The binder covers a patch of an Aspergillus ABM domain-containing protein where a helix leads through a proline-rich loop into a strand. Nonpolar side chains fill much of this surface, with charged ones along its edge.

Target sequence: MSSDAIYNIVKLVPKPGKYDEVVEAFAALAKHIETHEPKTQIYFAIRPEGTDELIIVEKYTDAANLKEHALTQEFKNFSRRLAPCLAQPPEMKRSKFLTGFDGRSKI

The binder is an antibody Fv, numbered sequentially along each chain, VH and VL.

Starting sequences: VH: EVQLVQSGAEVKKPGASVKVSCKASGYNFIENLHHWVRQAPGQGLEWIGGIMRLMDLRFYRRKFQGRVTMTADTSTSTVYMELSSLRSEDTAVYYCARARAGKNYFDYWGQGTLVTVSS VL: DVQVTQSPSSLSASVGDRVTITCRSSESLLDEDGINRLSWYLHKPGKAPQLLIYEASSRFSGVPDRFSGSGSGTDFTLTISSLQPEDFATYYCQQGRKIPYTFGQGTKVEIK

Predicted starting complex, target first:
């Protein structure tokens, strides 16, 4: 694990009736990142059971990677699409790795 | 050290606009939310709205919708609140306040800016 | 909008007294993560408000032990266990569960 790696945990809460649109907006951004932003090592969304929330888990190589990602037109497009769909401001927790594993060699 | 430093007091006439600045230091500007709260004479605190620069999101209280604009300048770490079509009841001390991303409470506040609207 | 109402509107107390202030919300402030989105502030004339308690019961950094928050759902209490001269101020509760964020009308604490 690089000591420079940055994890982000992001909670999004869509307005009623906007959940699928938030998921679609995220999916488009994630596909772009997977193809064009190889320094971004983890970028997925999960749904806590029993909620209408999205939890996004992100891992960046370092702070420069995070800054570059935040300045992309694709992130700006995502943010613009997201803005009318959110019931409340995003909750974000910038974190560092503590313990465990986040990848596994293929067998 | 976290600091929020606001522009000075303003005197305005009804119908005018005012733009109050709030310069932030000591923390990562774009990842935090910046809110505006006011207190009219003899009244309690009233939330006006907030801005999240990272995602360019703005949230305004409905009574201010159409009269308030919040902007941010990342190069100077400064947020602005502009209130138009001023009325005498807009006379208040205007505070900027920080909420860390993911929080809905205001941990650090600016010193306040008195805006007086009189004919 | 979610309304929060404080009681009492004002009170007089002596140094060393135990003071309690209540805040009642028109809707539950307990969110789906089990967090009560209620905070308390101290406000003195000519100064900015200061955060005391967040998430109903968590004391903000640097806030003395004599300040404590309790409650859940719609009913919350701020307690000052032994009032000090510097605690003379107006206190506000604030709900953060739903936009627009709203404050109680305030409780002015005056020292006899």
């Amino acid at each position: 694990m690089s000591s420079d790696a940055i994890y982000n945990i992001v909670k999004l809460v869509p307005k009623p009736g906007k959940y699928d649109e938030v998921v679609e907006a995220f999916a488009a951004l994630a596909k772009h990142i997977e193809t064009h932003e190889p320094k971004t090592q983890i970028y997925f969304a999960i749904r806590p059971e029993g909620t209408d929330e999205l939890i996004i888990v992100e891992k960046y190589t370092d702070a420069a990677n995070l800054k570059e990602h935040a300045l992309t037109q694709e992130f700006k497009n995502f943010s613009r699409r997201l803005a009318p769909c959110l019931a409340q401001p995003p909750e974000m927790k910038r974190s560092k790795f503590l313990t465990g594993f986040d990848g596994r060699s293929k067998i | 050290e976290v600091q929020l430093v606001q522009s000075g007091a303003e005197v305005k006439k009804p119908g005018a606009s005012v733009k109050v600045s709030c310069k932030a230091s000591g923390y990562n500007f774009i990842e935090n939310l910046h809110h505006w709260v006011r207190q009219a004479p003899g009244q309690g605190l009233e939330w006006i709205g907030g801005i999240m620069r990272l995602m360019d999101l703005r949230f305004y209280r409905r009574k201010f919708q159409g009269r308030v604009t919040m902007t941010a300048d990342t190069s100077t770490s400064t947020v602005y609140m502009e209130l138009s079509s001023l009325r005498s009841e807009d006379t208040a001390v205007y505070y900027c306040a920080r909420a860390r991303a993911g929080k809905n409470y205001f941990d650090y506040w600016g010193q306040g800016t008195l805006v007086t609207v009189s004919s | 909008d979610v309304q929060v109402t404080q009681s009492p509107s004002s009170l007089s107390a002596s140094v060393g007294d135990r003071v309690t202030i209540t805040c009642r919300s028109s809707e539950s402030l307990l969110d789906e993560d089990g967090i009560n989105r209620l905070s308390w502030y101290l406000h003195k004339p000519g100064k900015a408000p200061q955060l005391l308690i967040y998430e109903a019961s968590s004391r903000f950094s640097g806030v003395p032990d004599r300040f404590s928050g309790s409650g859940s759902g719609t009913d919350f209490t701020l307690t000052i266990s032994s009032l000090q001269p510097e605690d003379f101020a107006t206190y506000y509760c604030q709900q953060g569960r739903k936009i627009p964020y709203t404050f109680g009308q305030g409780t002015k604490v005056e020292i006899k």

Each design is compared with the parent sequence, meaning the best one so far, and its replacements carry forward only if it does better. All structures and binding outcomes here are computed predictions, not measurements.

## Design 1: VH 55 and 57

Problem: VH M55 rests against target F75, F78 and P90, and VH L57 against A83 and P90. Is the result of M to T at position 55 plus L to F at position 57 stronger binding, weaker binding or no change?

Solution: Far weaker predicted binding, with no reliable pose. Shortening one nonpolar side chain while enlarging another may spoil the fit.

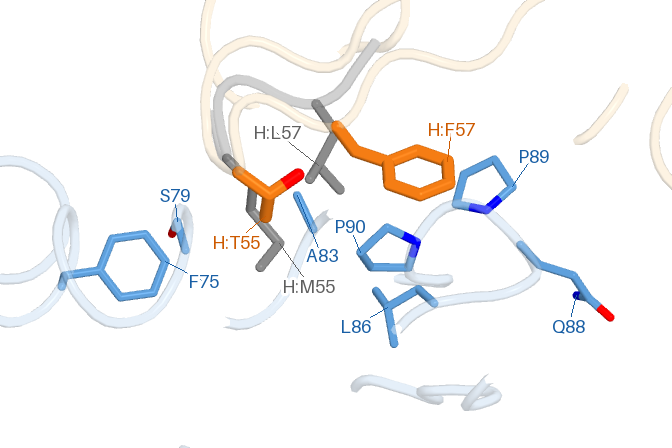
VH M to T at position 55 and L to F at position 57 (old side chains gray, new orange) near target F75, A83 and P90 (blue). Only one of the repeated predictions is pictured each time, with dashes for its possible hydrogen bonds; the description keeps to bonds found in a majority of the models.

## Design 2: VH 31 and 55

Problem: VH E31 forms a salt bridge with target R94, while VH M55 touches F75, F78 and P90. Does E to M at position 31 with M to L at position 55 strengthen binding?

Solution: No, predicted binding weakens. M31 touches target R94 without the charge pairing. L55 trades target F78 for M92 and adds a backbone hydrogen bond to S79. Either replacement could be responsible.

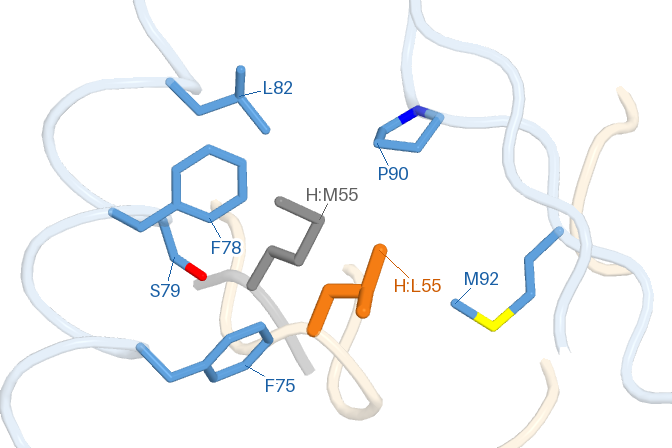
VH M to L at position 55, with target F75, S79, P90 and M92.

## Design 3: VH 102 and VL 37

Problem: VH G102 grazes target P90, E91 and M92. VL R37 pairs with target E91 but lies near the similarly charged K11. How does G to L at position 102 with R to G at position 37 look for binding?

Solution: Very poor: computed binding deteriorates sharply, and no dependable pose emerges. Added bulk or the missing salt bridge might explain it.

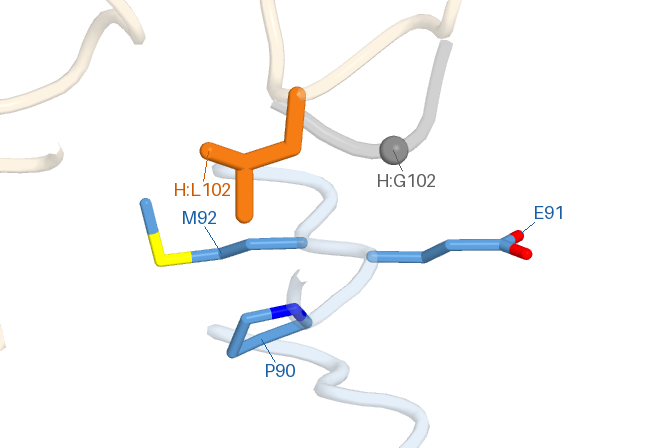
VH G to L at position 102, beside target P90, E91 and M92.

## Design 4: VH 57

Problem: VH L57 contacts target A83 and P90. Where does L to Q at position 57 belong: stronger, weaker or unchanged?

Solution: Essentially unchanged, by prediction. Glutamine keeps the target P90 contact and hydrogen-bonds to the S79 backbone, perhaps offsetting lost packing against A83. The parent sequence keeps leucine.

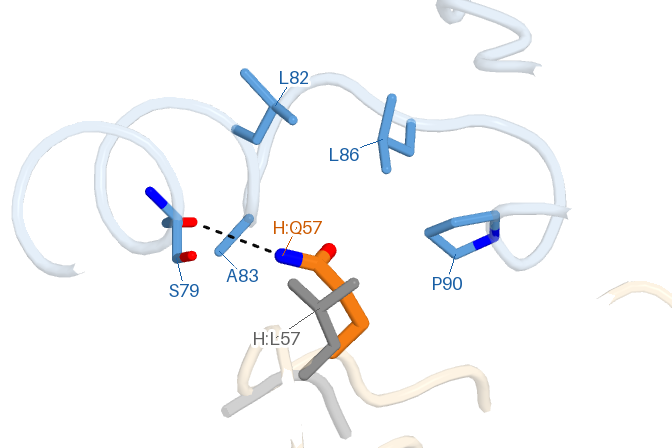
VH L to Q at position 57, with target S79, A83 and P90.

## Design 5: VH 55 and 102

Problem: VH M55 lies against target F75, F78 and P90, and VH G102 skims P90 through M92. Does M to H at position 55 with G to K at position 102 tighten binding?

Solution: No, modelled binding is much weaker, and the pose is too uncertain to read. Polar histidine may suit methionine's greasy site poorly, though this pair alone cannot show that.

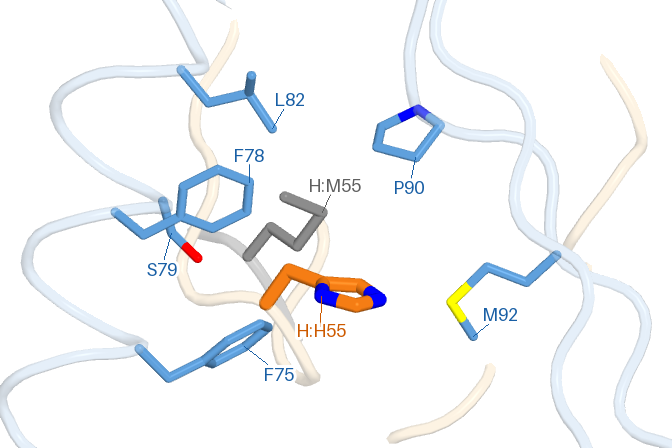
VH M to H at position 55, near target F75, F78 and P90.

## Design 6: VH 102

Problem: With no side chain, VH G102 hardly reaches target P90, E91 and M92. How does G to K at position 102 look alone?

Solution: Promising: predicted binding improves, making this the parent sequence. Lysine lies along target E91 and K93. That packing may outweigh the nearby positive charge of K93 and the loss of VH E31's salt bridge. The result also implicates histidine in design 5.

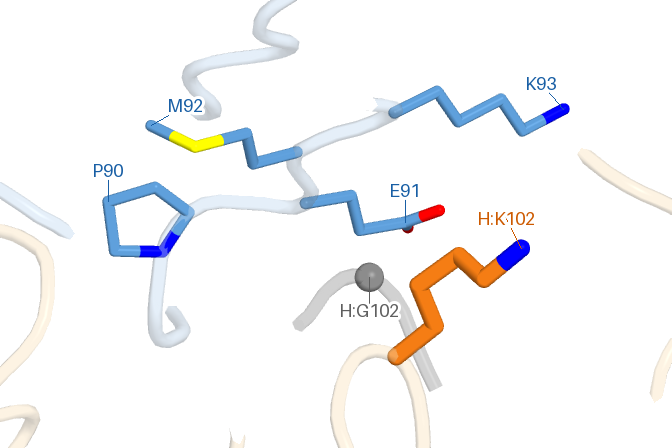
VH G to K at position 102, with target E91 and K93.

## Design 7: VH 102 and VL 99

Problem: VH K102 contacts target E91 and K93. VL I99 covers target A87, Q88 and P89, with a backbone-to-backbone hydrogen bond to A87. Is binding stronger, weaker or unchanged after K to G at position 102 and I to F at position 99?

Solution: Weaker, the prediction says. Phenylalanine reproduces isoleucine's contacts, while glycine gives up lysine's packing, the likelier cause given design 6.

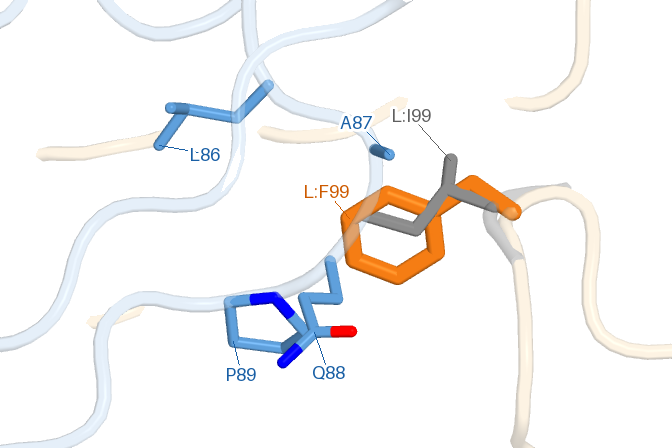
VL I to F at position 99, along target A87, Q88 and P89.

## Design 8: VH 55

Problem: In the current parent sequence, VH M55 touches target V10, P90 and M92, and its backbone hydrogen-bonds to S79. Does M to L at position 55 bring stronger binding?

Solution: No, computed binding weakens. Leucine retains the hydrogen bond and target P90 but loses V10 and M92. Its shorter, branched side chain probably lacks methionine's reach.

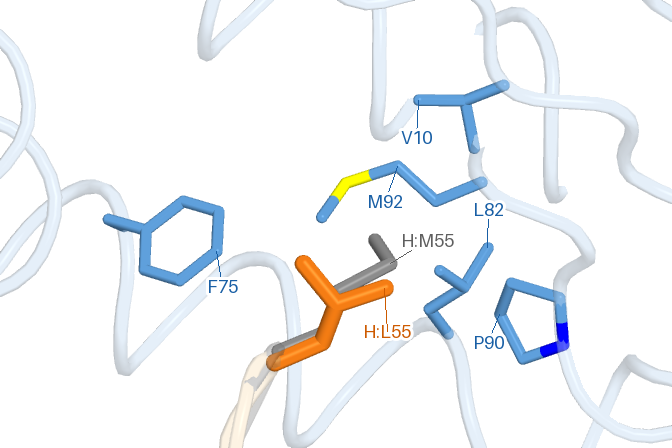
VH M to L at position 55, with target V10, P90 and M92.

## Design 9: VH 101 and 102

Problem: VH A101 has no consistent target contact, while VH K102 meets E91 and K93. What is the outlook for A to N at position 101 with K to G at position 102?

Solution: Good: modelled binding improves, and both carry forward. Asparagine contacts target E91 and M92 and hydrogen-bonds to the M92 backbone. This design differs from the start only at VH 101, so asparagine earns the credit, probably by engaging the strand's exposed backbone.

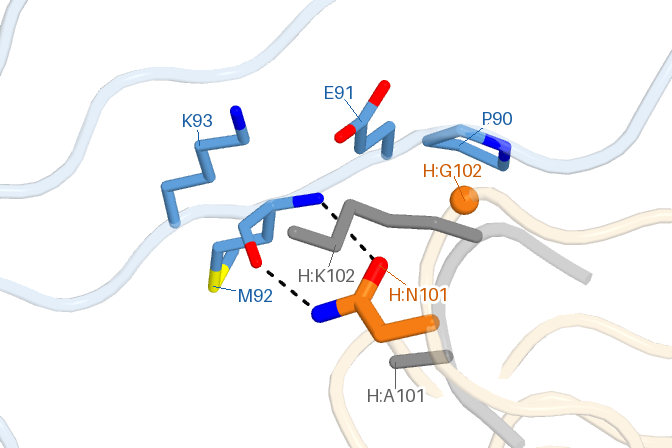
VH A to N at position 101 and K to G at position 102, beside target E91, M92 and K93.

## Design 10: VH 101 and VL 101

Problem: VH N101 bonds to the target M92 backbone, and VL Y101 just brushes P89. Sort VH N to G at position 101 plus VL Y to F at position 101: stronger, weaker or no change?

Solution: Weaker predicted binding. Phenylalanine settles against target P89, and salt bridges appear elsewhere, but glycine loses asparagine's hydrogen bond and packing, which plausibly matter more.

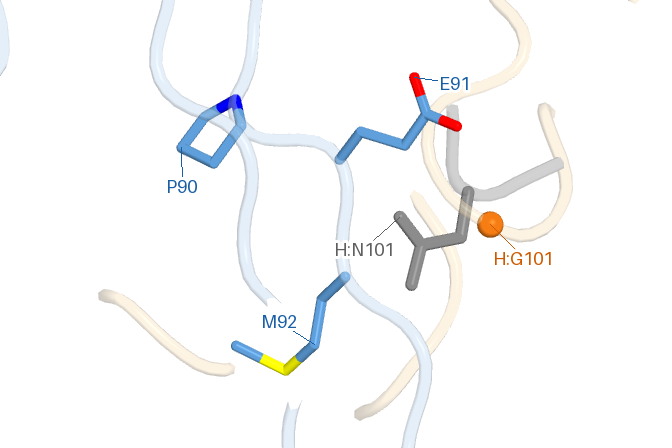
VH N to G at position 101, near target E91 and M92.

## Design 11: VH 52 and 59

Problem: VH M52 sits on target P90, and VH F59 on L86 and P89. Do M to K at position 52 and F to K at position 59 improve binding?

Solution: No, predicted binding falls steeply, leaving no trustworthy pose. Burying two charges against this nonpolar loop is likely to be costly.

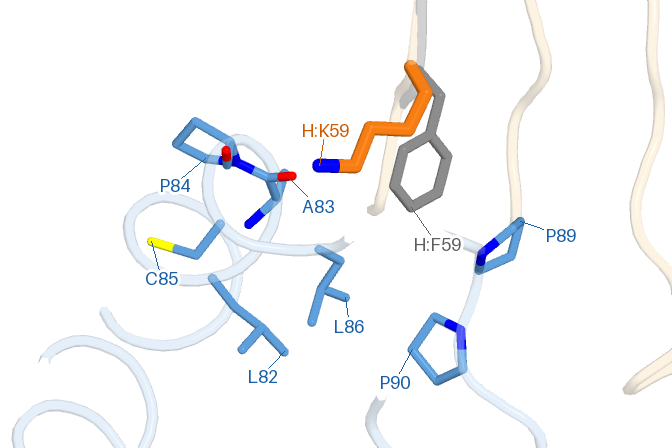
VH F to K at position 59, laid onto the parent sequence's pose near target L86 and P89.

## Design 12: VH 101 and VL 99

Problem: VH N101 engages target E91 and M92, and VL I99 engages A87 and Q88. How do N to S at position 101 and I to L at position 99 look?

Solution: Unremarkable, with computed binding about level, so neither is kept. Serine still hydrogen-bonds to the target M92 backbone, while leucine keeps the backbone bond to A87 and adds P89. Preserving those bonds may explain the tie.

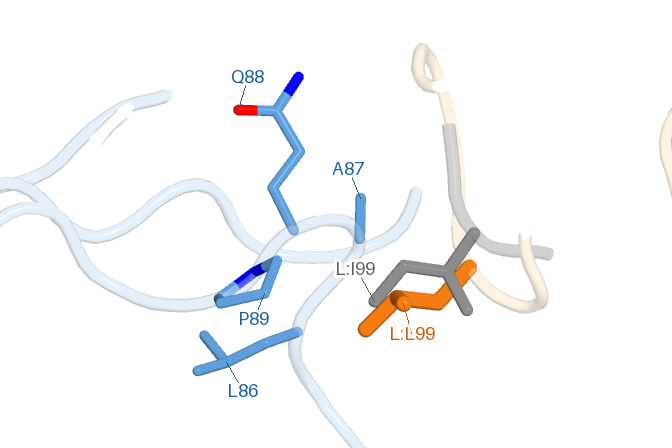
VL I to L at position 99, with target A87, Q88 and P89.

## Design 13: VL 32

Problem: VL E32 touches target T51 and sits close to E53. Does E to S at position 32 make a stronger binder, a weaker one or no difference?

Solution: A stronger predicted binder, and the new parent sequence. Serine hydrogen-bonds to target E53, apparently turning repulsion between two acids into attraction. VL D31 and R97 also gain hydrogen bonds to target Q88, although VL D33 loses its salt bridge to K11.

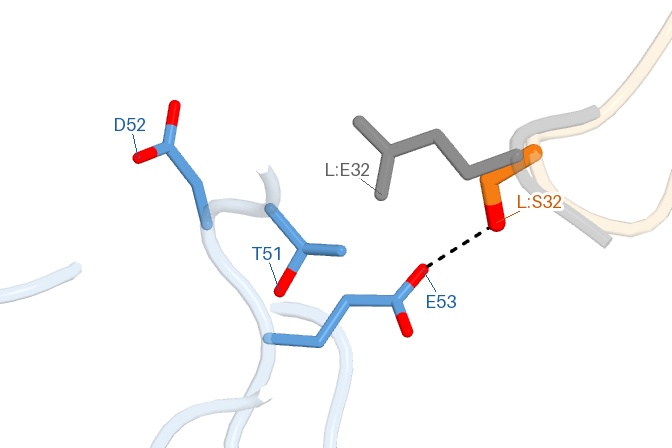
VL E to S at position 32, beside target T51 and E53.

## Design 14: VH 102

Problem: VH G102 makes only glancing contact with target P90 and E91. Does G to R at position 102 strengthen binding?

Solution: No, modelled binding weakens. Arginine scarcely reaches target P90, while VH M55 loses its packing against V10 and VH N101 against M92. Lysine helps in design 6, next to alanine, so a long side chain may be harder to accommodate beside asparagine.

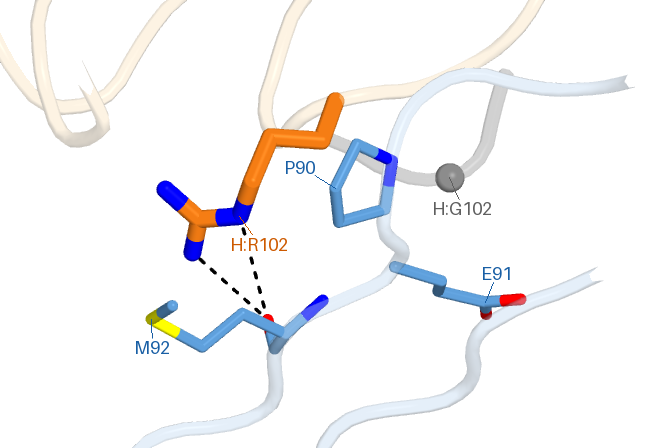
VH G to R at position 102, near target P90, E91 and M92.

## Design 15: VH 53 and VL 101

Problem: VH R53 makes no lasting target contact, and VL Y101 only grazes P89. How does R to L at position 53 with Y to F at position 101 look?

Solution: Favorable: predicted binding improves, and both join the parent sequence. Phenylalanine, lacking tyrosine's hydroxyl, rests against target P89, a plausible nonpolar gain. Leucine has no regular target partner, so contacts cannot explain any contribution it makes.

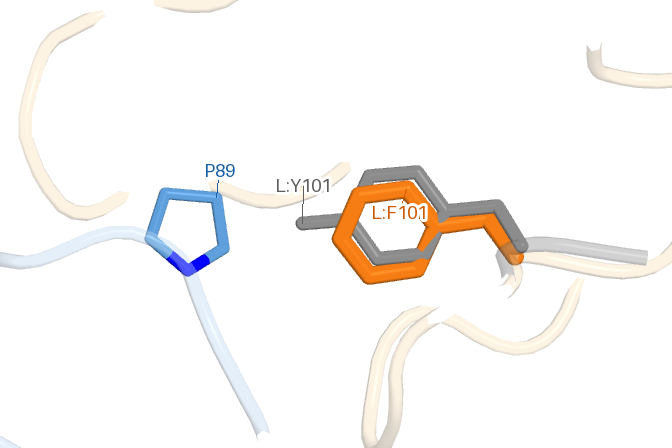
VL Y to F at position 101, with target P89.

## Design 16: VH 52 and VL 101

Problem: VH M52 and VL F101 cover target P90 and P89, respectively. Is binding stronger, weaker or unchanged with M to D at position 52 and F to Y at position 101?

Solution: Weaker, as computed. Both new residues merely skim their prolines, suggesting that polar groups suit this surface less well, though their separate effects are unknown.

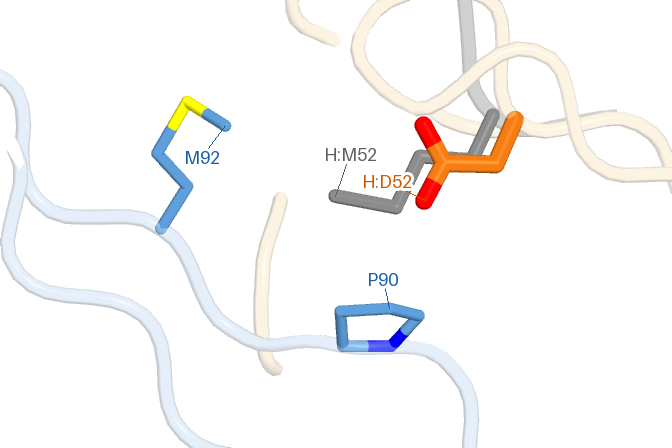
VH M to D at position 52, near target P90 and M92.

## The best design and what the target favors

Design 15 is the best overall, with far better predicted binding than the start and a confidently modelled interface. VH carries R to L at position 53 and A to N at position 101. VL carries E to S at position 32 and Y to F at position 101.

Final sequences: VH: EVQLVQSGAEVKKPGASVKVSCKASGYNFIENLHHWVRQAPGQGLEWIGGIMLLMDLRFYRRKFQGRVTMTADTSTSTVYMELSSLRSEDTAVYYCARARNGKNYFDYWGQGTLVTVSS VL: DVQVTQSPSSLSASVGDRVTITCRSSESLLDSDGINRLSWYLHKPGKAPQLLIYEASSRFSGVPDRFSGSGSGTDFTLTISSLQPEDFATYYCQQGRKIPFTFGQGTKVEIK

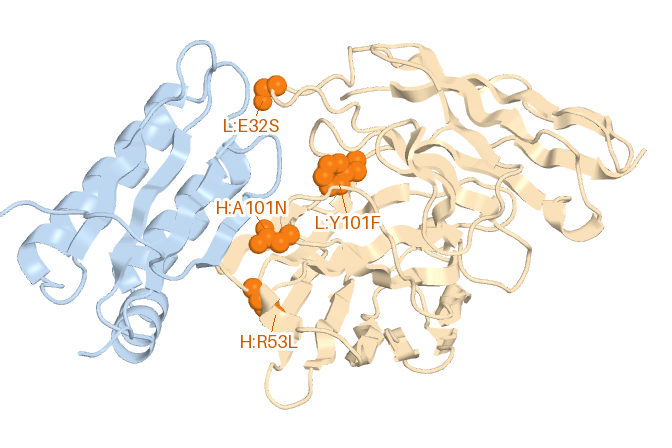
The final complex, with the target pale blue, the binder pale orange and side chains that differ from the start as orange spheres.

The predictions favor nonpolar cover over target P89, P90 and the neighboring helix, supplied by VH L33, M52, M55, L57 and F59 and VL I99 and F101. Methionine beats leucine at VH 55, whereas VH 57 tolerates glutamine. Around this core, they favor compact, neutral hydrogen-bonding residues: asparagine or perhaps serine at VH 101 for the target M92 backbone, and serine at VL 32 for target E53.

They argue against glutamate at VL 32 and against arginine at VH 102 beside N101. On the less direct evidence of paired replacements, they also disfavor charges at VH 52 and 59 and polar side chains at VH 55.